# Designing a minibinder against a BrnT family toxin

An arginine projects from a helix of this bacterial BrnT family toxin, its charged tip beside a loop bearing a proline and a leucine. A 63-residue minibinder lays two helices across this site. All structures and effects on binding here are computed predictions, plausible but unmeasured.

Target sequence: MLIRFEWDEAKSQSNQRKHGVSFEEACQVFRDPLHVSVQDRIEGSEQRWQTLGLVQDRPLLLVAHTLRDQEGTEIVRIISARKATPIERRRYEQENG

Starting binder: QSSFRSFLIQFALDLYENTEGELREKVLEIYKKYRKVLQKEDPNNEEKYQQLFKELLEVKKQQ

The predicted pose of the binder on its target:
Amino acid sequence: MLIRFEWDEAKSQSNQRKHGVSFEEACQVFRDPLHVSVQDRIEGSEQRWQTLGLVQDRPLLLVAHTLRDQEGTEIVRIISARKATPIERRRYEQENG
Amino acid sequence: QSSFRSFLIQFALDLYENTEGELREKVLEIYKKYRKVLQKEDPNNEEKYQQLFKELLEVKKQQ
Repeated sequence: MLIRFEWDEAKSQSNQRKHGVSFEEACQVFRDPLHVSVQDRIEGSEQRWQTLGLVQDRPLLLVAHTLRDQEGTEIVRIISARKATPIERRRYEQENG
Repeated sequence: QSSFRSFLIQFALDLYENTEGELREKVLEIYKKYRKVLQKEDPNNEEKYQQLFKELLEVKKQQ
């Protein structure tokens, strides 16, 4: 089963300027076996997800993304990424025990 | 940002990805135990980082 990532490189660079996180770094949250994903409420025509996870050189991250399944491959499109807030850190702790 | 915390996260994730079965579940249990400690850098966590490393090394020795 494969996971593939996609994003707009200009948005990755903007995110790095604004939040200090590139989307290359952000996609690594999915390596965290304890990552916590929740689907946003439906707005418009596209459903979005928020994922909390640990990466090597950052505090806990909150990553906004979409998810679609294409013939057994999960396609994850990264929209934005930032450091988790204290409330979000507690959510990560609670969901994982 | 190369720190002991960063090294431990990488070490744990690599170990998780390269183990299976009972050993993989043990890595997951260790990672869960220390997840709060790993969320950010904190100089007060050095003893916990050392303990985490010892626990992960024990799993790696059995790999």

Each candidate makes substitutions in the current lead, initially the starting binder, and they are kept only if it ranks higher.

## Across both binder helices

Candidate 1. What do Leu13Arg, Tyr31Leu and Gln39Arg do? Binder Leu13 touches target Arg31, Tyr31 hydrogen-bonds to target Asp32, and Gln39 nestles among target Leu60, Arg89, Tyr92 and Glu93.

Result: The candidate ranks lower. Arg39 gains a salt bridge to target Glu93, but both new arginines approach target arginines, suggesting repulsion. Leu31 cannot make the tyrosine's hydrogen bond.

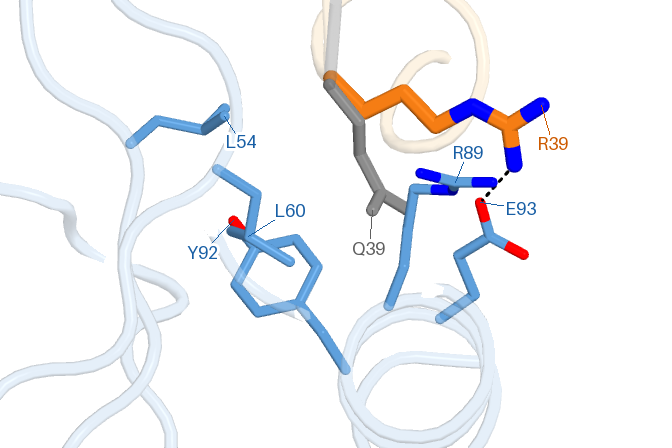
Gln39Arg, old side chain gray and new orange, with target Leu60, Arg89 and Glu93 in blue. Dashes in these pictures mark polar contacts in a single prediction; the text counts only contacts that most of the models share.

Candidate 2. How do Arg5Tyr, Glu17Arg and Gln39Val fare? Binder Arg5 hydrogen-bonds to the target Arg58 backbone, Glu17 pairs with target Arg31, and Gln39 hydrogen-bonds to target Glu93.

Result: Predicted affinity falls sharply, and the binder cannot be placed reliably. Reversing a charge opposite target Arg31 may contribute.

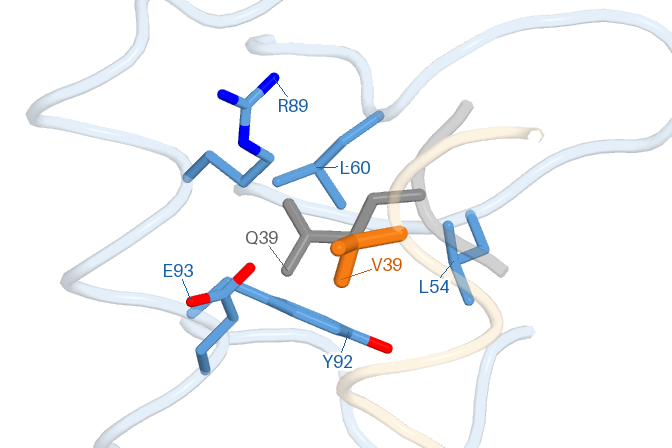
Gln39Val beside target Leu60, Arg89, Tyr92 and Glu93.

Candidate 3. Binder Ile9, Glu17 and Leu38 meet target Gln56, Arg31 and Leu54, respectively. What follows from Ile9Tyr, Glu17Pro and Leu38Ala?

Result: The design ranks far lower, with no dependable binding arrangement. Proline, lacking a backbone amide hydrogen, may disrupt the first helix.

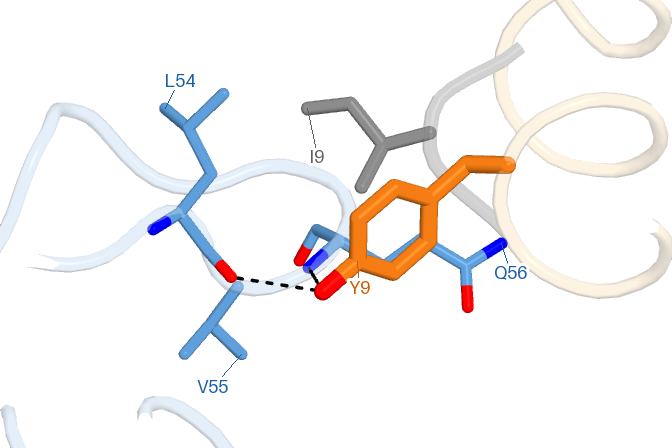
Ile9Tyr beside target Leu54, Val55 and Gln56.

Candidate 4. What about Arg5Met and Tyr16Arg, where binder Arg5 bonds to the target Arg58 backbone and Tyr16 rests against target Pro33?

Result: A much weaker binder is expected. Its placement is uncertain, so contacts cannot explain why, though methionine lacks arginine's hydrogen-bonding tip.

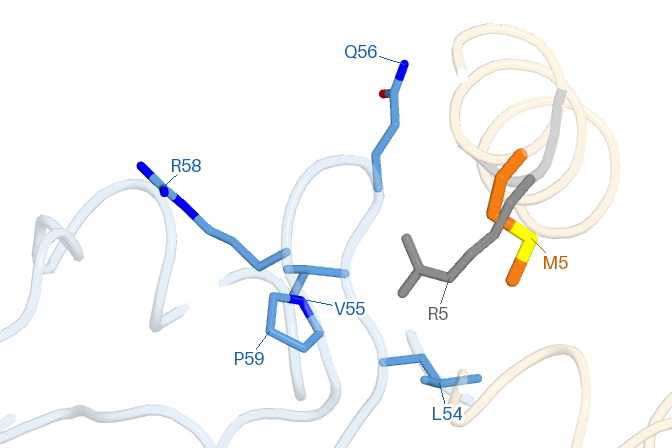
Arg5Met, overlaid on the earlier pose, near target Gln56 and Arg58.

Candidate 5. How do two rings, Leu13Tyr and Gln39Phe, compare? Binder Leu13 touches target Arg31, while Gln39 hydrogen-bonds to target Glu93 and the target Arg89 backbone.

Result: The pair is expected to hurt. Tyr13 adds contacts with target Asp32, Pro33 and the Leu54 backbone, but Phe39 loses both bonds, and binder Tyr31 loses its bond to target Asp32. These losses may outweigh the added packing.

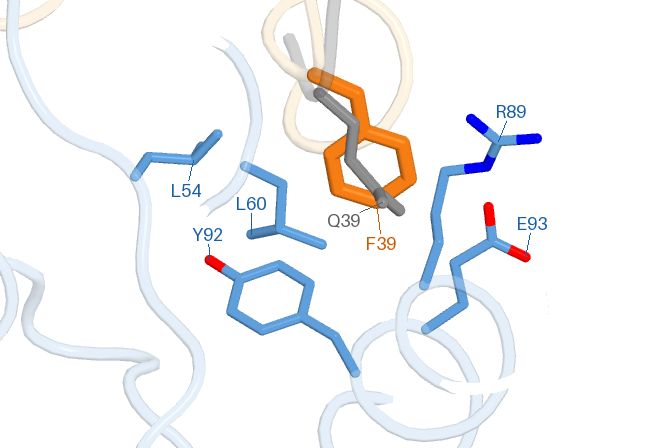
Gln39Phe among target Leu60, Arg89, Tyr92 and Glu93.

## Around target Pro33

Candidate 6. What happens with Leu13Phe and Tyr31Trp? Binder Leu13 touches target Arg31, and Tyr31 covers target Asp32, Pro33, Leu34 and Leu54.

Result: Predicted affinity rises, and both substitutions enter the current lead. Phe13 spreads across target Arg31, Asp32 and Pro33, while Trp31 preserves the tyrosine's packing and hydrogen bond. Broader coverage of the loop probably helps, though neither substitution is tested alone.

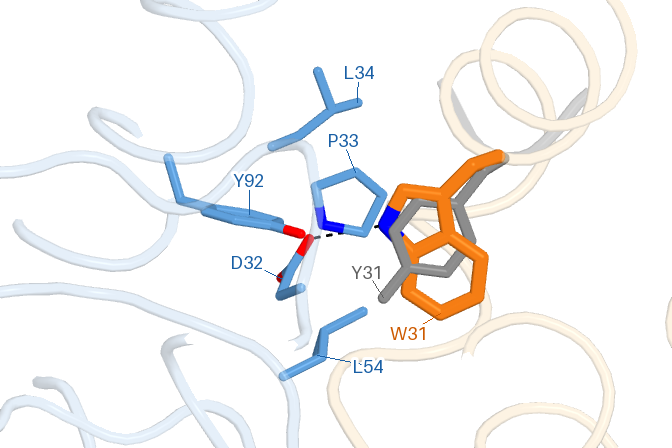
Tyr31Trp beside target Asp32, Pro33, Leu34 and Leu54.

Candidate 7. Binder Asp14 forms a salt bridge with target Arg31, and Tyr16 lies against target Pro33. What do Asp14Ser and Tyr16Leu change?

Result: They are predicted to destabilize the complex. Leu16 still reaches the proline, but binder Phe13 no longer does, and Ser14 only grazes the arginine. A new hydrogen bond from binder Gln10 apparently cannot compensate.

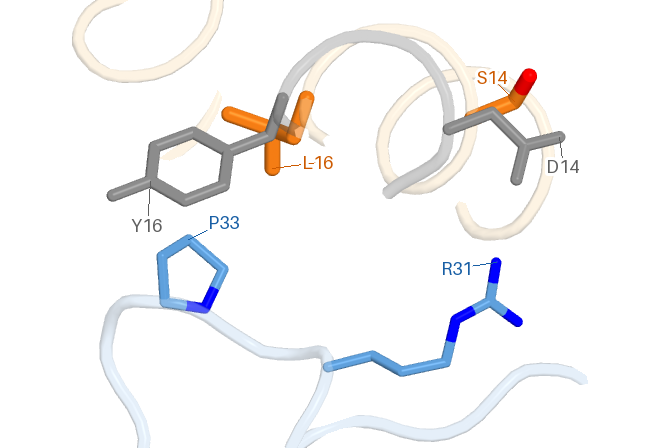
Tyr16Leu and Asp14Ser with target Arg31 and Pro33.

## The edges of the interface

Candidate 8. What is the effect of Gln39Leu and Asn44Lys? Binder Gln39 touches target Leu60 and Arg89 and hydrogen-bonds to target Glu93; Asn44, in a loop, has no lasting contact.

Result: The candidate ranks higher and becomes the current lead. Leu39 gives up that bond but adds target Tyr92 and keeps the backbone bond to target Leu60. Leucine plausibly suits this partly nonpolar spot, although Lys44 could contribute without touching the target.

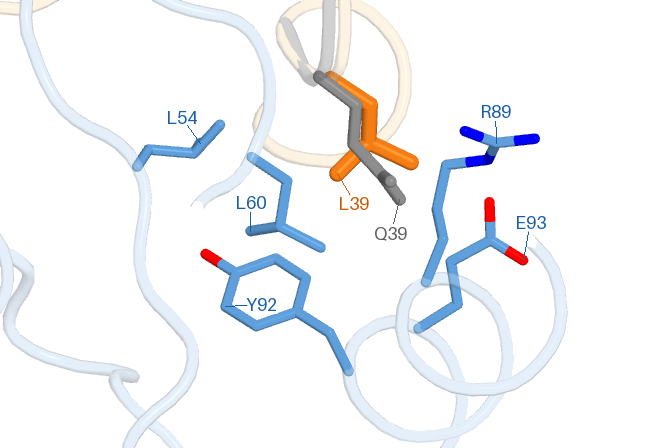
Gln39Leu among target Leu60, Arg89, Tyr92 and Glu93.

Candidate 9. How do Arg5Glu, Gln10Ile and Lys36Arg perform? The original residues meet the target's Arg58 backbone, Gln56 and Glu93, respectively.

Result: Predicted affinity falls steeply. Ile10 retains its contact, but Glu5 and Arg36 disengage. Glutamate's side chain cannot donate a hydrogen bond to a backbone carbonyl, which is probably part of the cost.

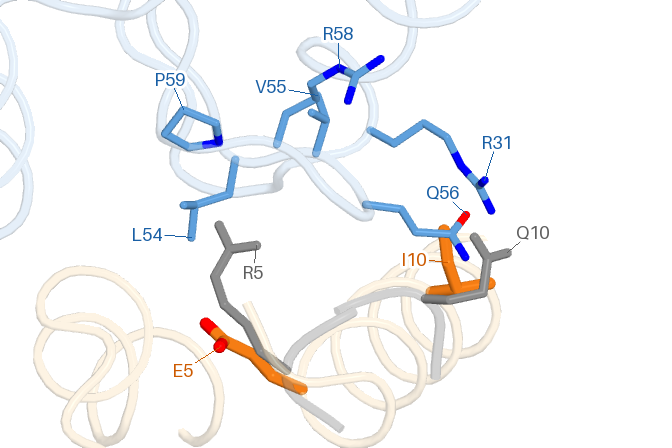
Gln10Ile and Arg5Glu near target Arg31, Gln56 and Arg58.

Candidate 10. Binder Glu20, in a loop, and Glu29, on the second helix, make no persistent target contact. What comes of Glu20Ser and Glu29Lys?

Result: The design ranks far lower. Neither new residue engages the target, so the contacts leave this unexplained.

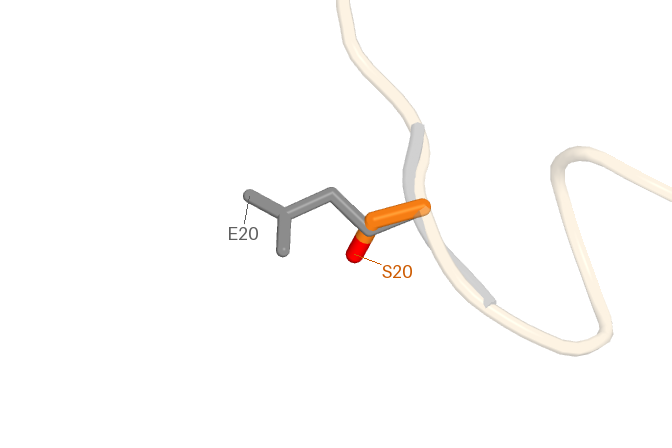
Glu20Ser, with no target residue near enough to draw.

Candidate 11. What do Arg5Tyr and Glu17Pro do at opposite ends of the first helix, where Arg5 holds the target Arg58 backbone and Glu17 pairs with target Arg31?

Result: They are expected to hurt greatly. Tyr5 merely skims the target, and Pro17 loses the salt bridge. Giving up both polar contacts likely loosens the helix's hold.

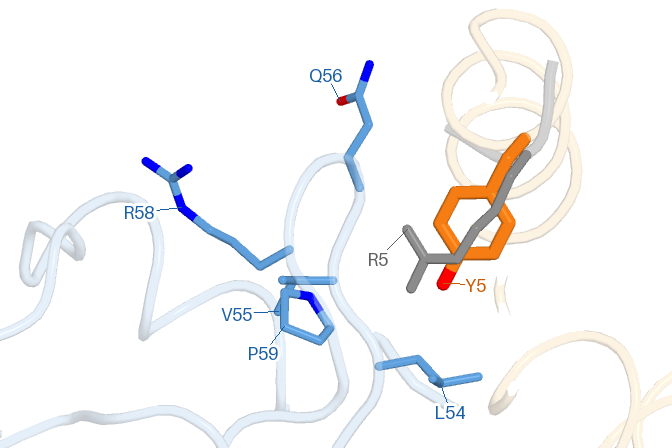
Arg5Tyr near target Leu54, Val55, Gln56 and Arg58.

## From target Arg31 to Tyr92

Candidate 12. How do Phe13Trp, Lys32Arg and Arg35Phe fare? Binder Phe13 covers the target Pro33 region, Lys32 touches target Leu34, and Arg35 bonds to the backbone of target Tyr92 and Glu95.

Result: The trio is predicted to destabilize the complex severely, leaving no trustworthy pose. Crowding by the rings is possible, but there are no contacts to confirm it.

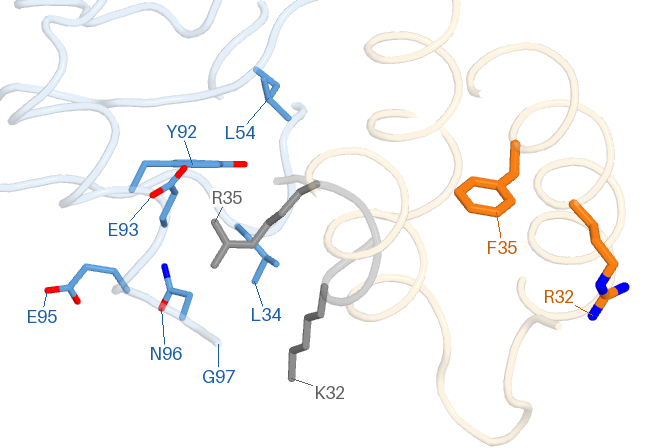
Arg35Phe and Lys32Arg, overlaid on the earlier pose, near target Leu34 and Tyr92.

Candidate 13. Binder Asp14 and Glu17 both form salt bridges with target Arg31. What follows from Asp14Pro and Glu17Tyr?

Result: A far weaker binder is expected. Tyr17 lies against the arginine and bonds to its backbone, while Pro14 hardly reaches it. Lost charge pairing and a strained helix are both plausible causes.

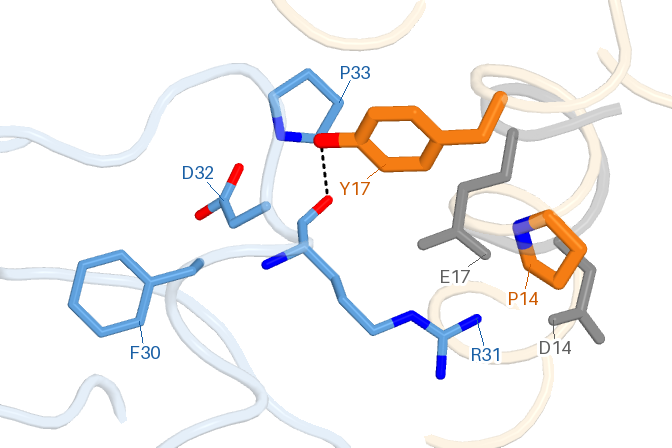
Glu17Tyr and Asp14Pro beside target Arg31, Asp32 and Pro33.

Candidate 14. What about Arg5Asp, Glu17Ala and Arg35Val? Both binder arginines hydrogen-bond to the target backbone, and Glu17 pairs with target Arg31.

Result: The candidate ranks much lower. Asp5 and Ala17 have no stable partners, and Val35 retains only packing against target Tyr92. The shorter side chains presumably sacrifice too many polar interactions.

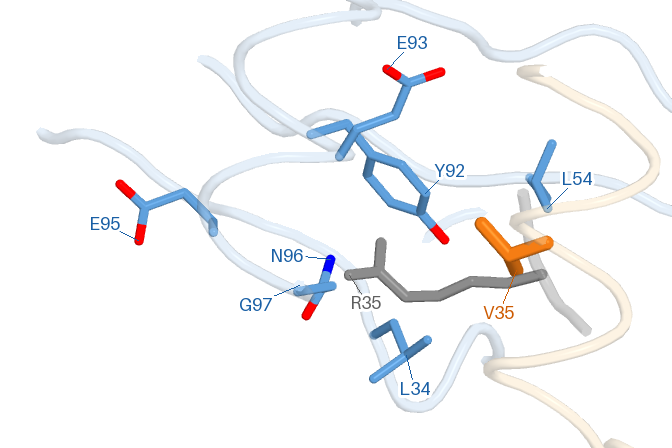
Arg35Val near target Leu34, Tyr92 and Glu95.

Candidate 15. What do Arg35Lys and Leu38Ile change? Binder Arg35 lies along target Leu34 and Tyr92, bonding to nearby backbone, while Leu38 brushes target Leu54.

Result: Predicted affinity falls a long way. Lys35 bonds to the target Glu93 backbone instead, and Ile38 remains marginal. Binder Trp31 loses its packing against target Asp32, Pro33 and Leu54, suggesting that conservative substitutions can unsettle a neighbour.

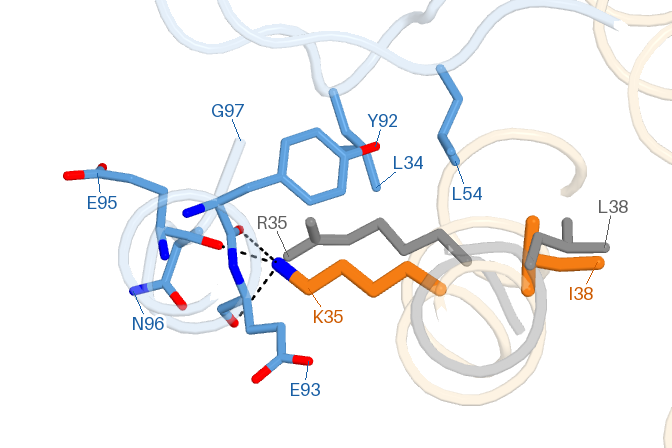
Arg35Lys and Leu38Ile with target Leu34, Leu54 and Glu93.

## Around target Leu54

Candidate 16. Binder Phe13 spans target Arg31, Asp32, Pro33 and Leu54, and binder Leu38 just reaches that leucine. How do Phe13Thr and Leu38Asp compare?

Result: They are expected to hurt badly, and no reliable pose emerges. Removing a ring and putting a charge beside a nonpolar patch could each be costly.

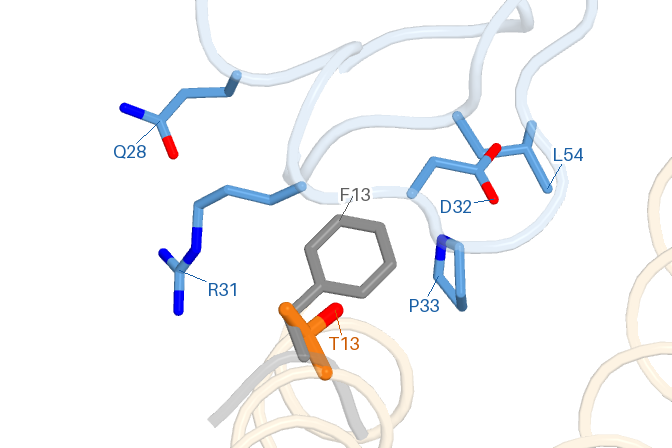
Phe13Thr near target Arg31, Asp32, Pro33 and Leu54.

Candidate 17. What happens with Trp31Met, Arg35Lys and Lys48Glu? Binder Trp31 covers target Asp32 through Leu34 and Leu54, Arg35 bonds to the backbone of target Tyr92 and Glu95, and Lys48, on the third helix, has no regular partner.

Result: Together they are predicted to stabilize the complex, and all join the current lead. Met31 touches only target Pro33, Lys35 contacts target Leu34, Tyr92 and Glu93, and Glu48 stays unengaged. Binder Arg5, Leu38 and Lys40 gain contacts with target Gln56, Leu54 and Pro59, respectively. Since Arg35Lys also appears in candidate 15, context seems to matter; flexible methionine may let the binder settle differently.

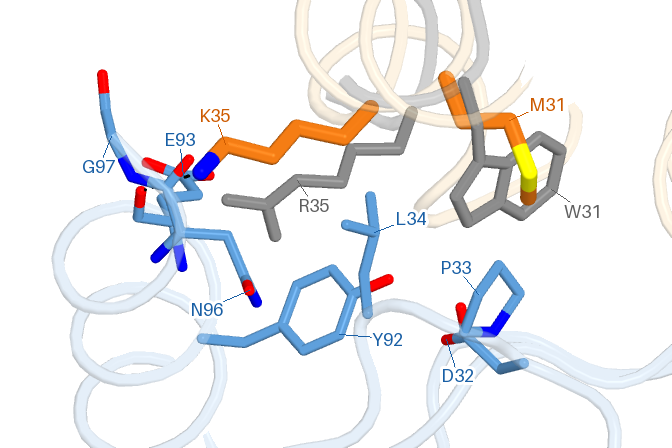
Arg35Lys and Trp31Met with target Pro33, Leu34, Tyr92 and Glu93.

Candidate 18. What is the effect of Ile9Pro and Leu39Met? Binder Ile9 touches target Val55 and Gln56, and Leu39 shares a backbone hydrogen bond with target Leu60.

Result: The design ranks far lower. Met39 loses that bond, Pro9 scarcely meets the target, and binder Arg5 and Ser6 lose their bonds to its backbone. Proline probably distorts the first helix.

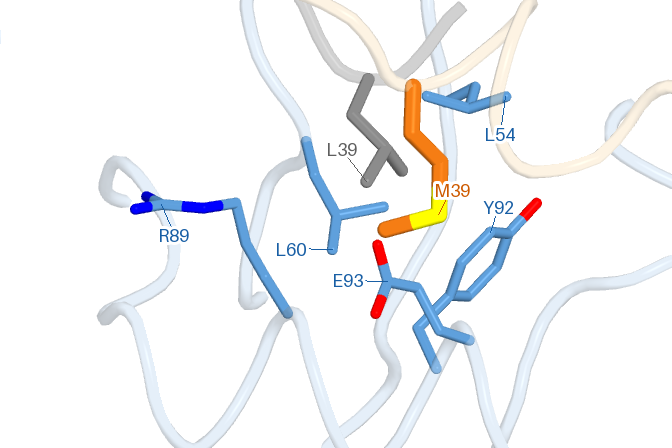
Leu39Met among target Leu54, Leu60, Arg89 and Tyr92.

Candidate 19. How do Gln10Met, Phe13Tyr and Tyr16Arg perform? Binder Gln10 touches target Gln56, Phe13 spans target Arg31 through Pro33 and Leu54, and Tyr16 meets target Pro33.

Result: Predicted affinity falls sharply, although Met10 and Arg16 keep those partners. Tyr13 trades packing against target Leu54 for a bond to its backbone, and binder Arg5 and Lys40 lose their recently gained contacts. These modest changes explain the drop only partly.

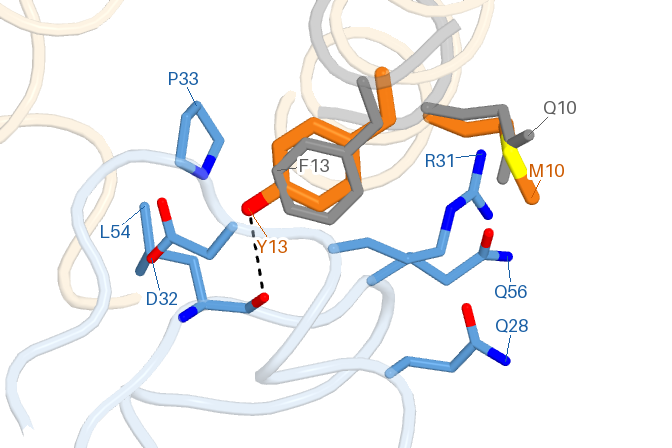
Phe13Tyr and Gln10Met near target Arg31, Pro33, Leu54 and Gln56.

## The whole interface

Candidate 17 is the best design and ranks far higher than the start. Relative to that sequence, it carries Leu13Phe, Tyr31Met, Arg35Lys, Gln39Leu, Asn44Lys and Lys48Glu.

Final binder: QSSFRSFLIQFAFDLYENTEGELREKVLEIMKKYKKVLLKEDPKNEEEYQQLFKELLEVKKQQ

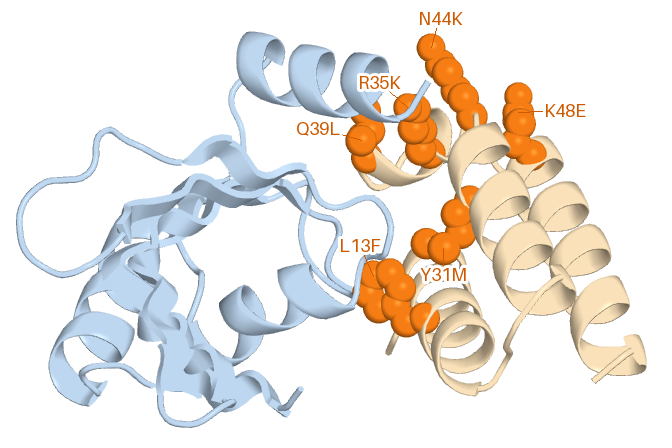
The final complex, target pale blue and binder pale orange, with side chains that differ from the start as orange spheres.

Because substitutions always come in groups, individual preferences are inferences. On the binder's first helix, the predictions favor Arg5 and Ser6 as hydrogen-bonding partners for the target loop from Gln56 to Arg58, with Ile9 packed alongside. They also favor Phe13 over target Pro33 and Leu54, aromatic Tyr16 beside that proline, and acidic Asp14 and Glu17 facing target Arg31.

On the second helix, they favor Leu38 against target Leu54 and Leu39 between target Leu60 and Tyr92. Binder position 35 appears to need a long, positive side chain that reaches the target backbone, with lysine favored in the company of Met31 and Glu48. The predictions disfavor proline in the first helix, acids at binder position 5, positive charges facing target Arg31 or Arg89, and small polar or acidic replacements for binder Phe13 and Leu38.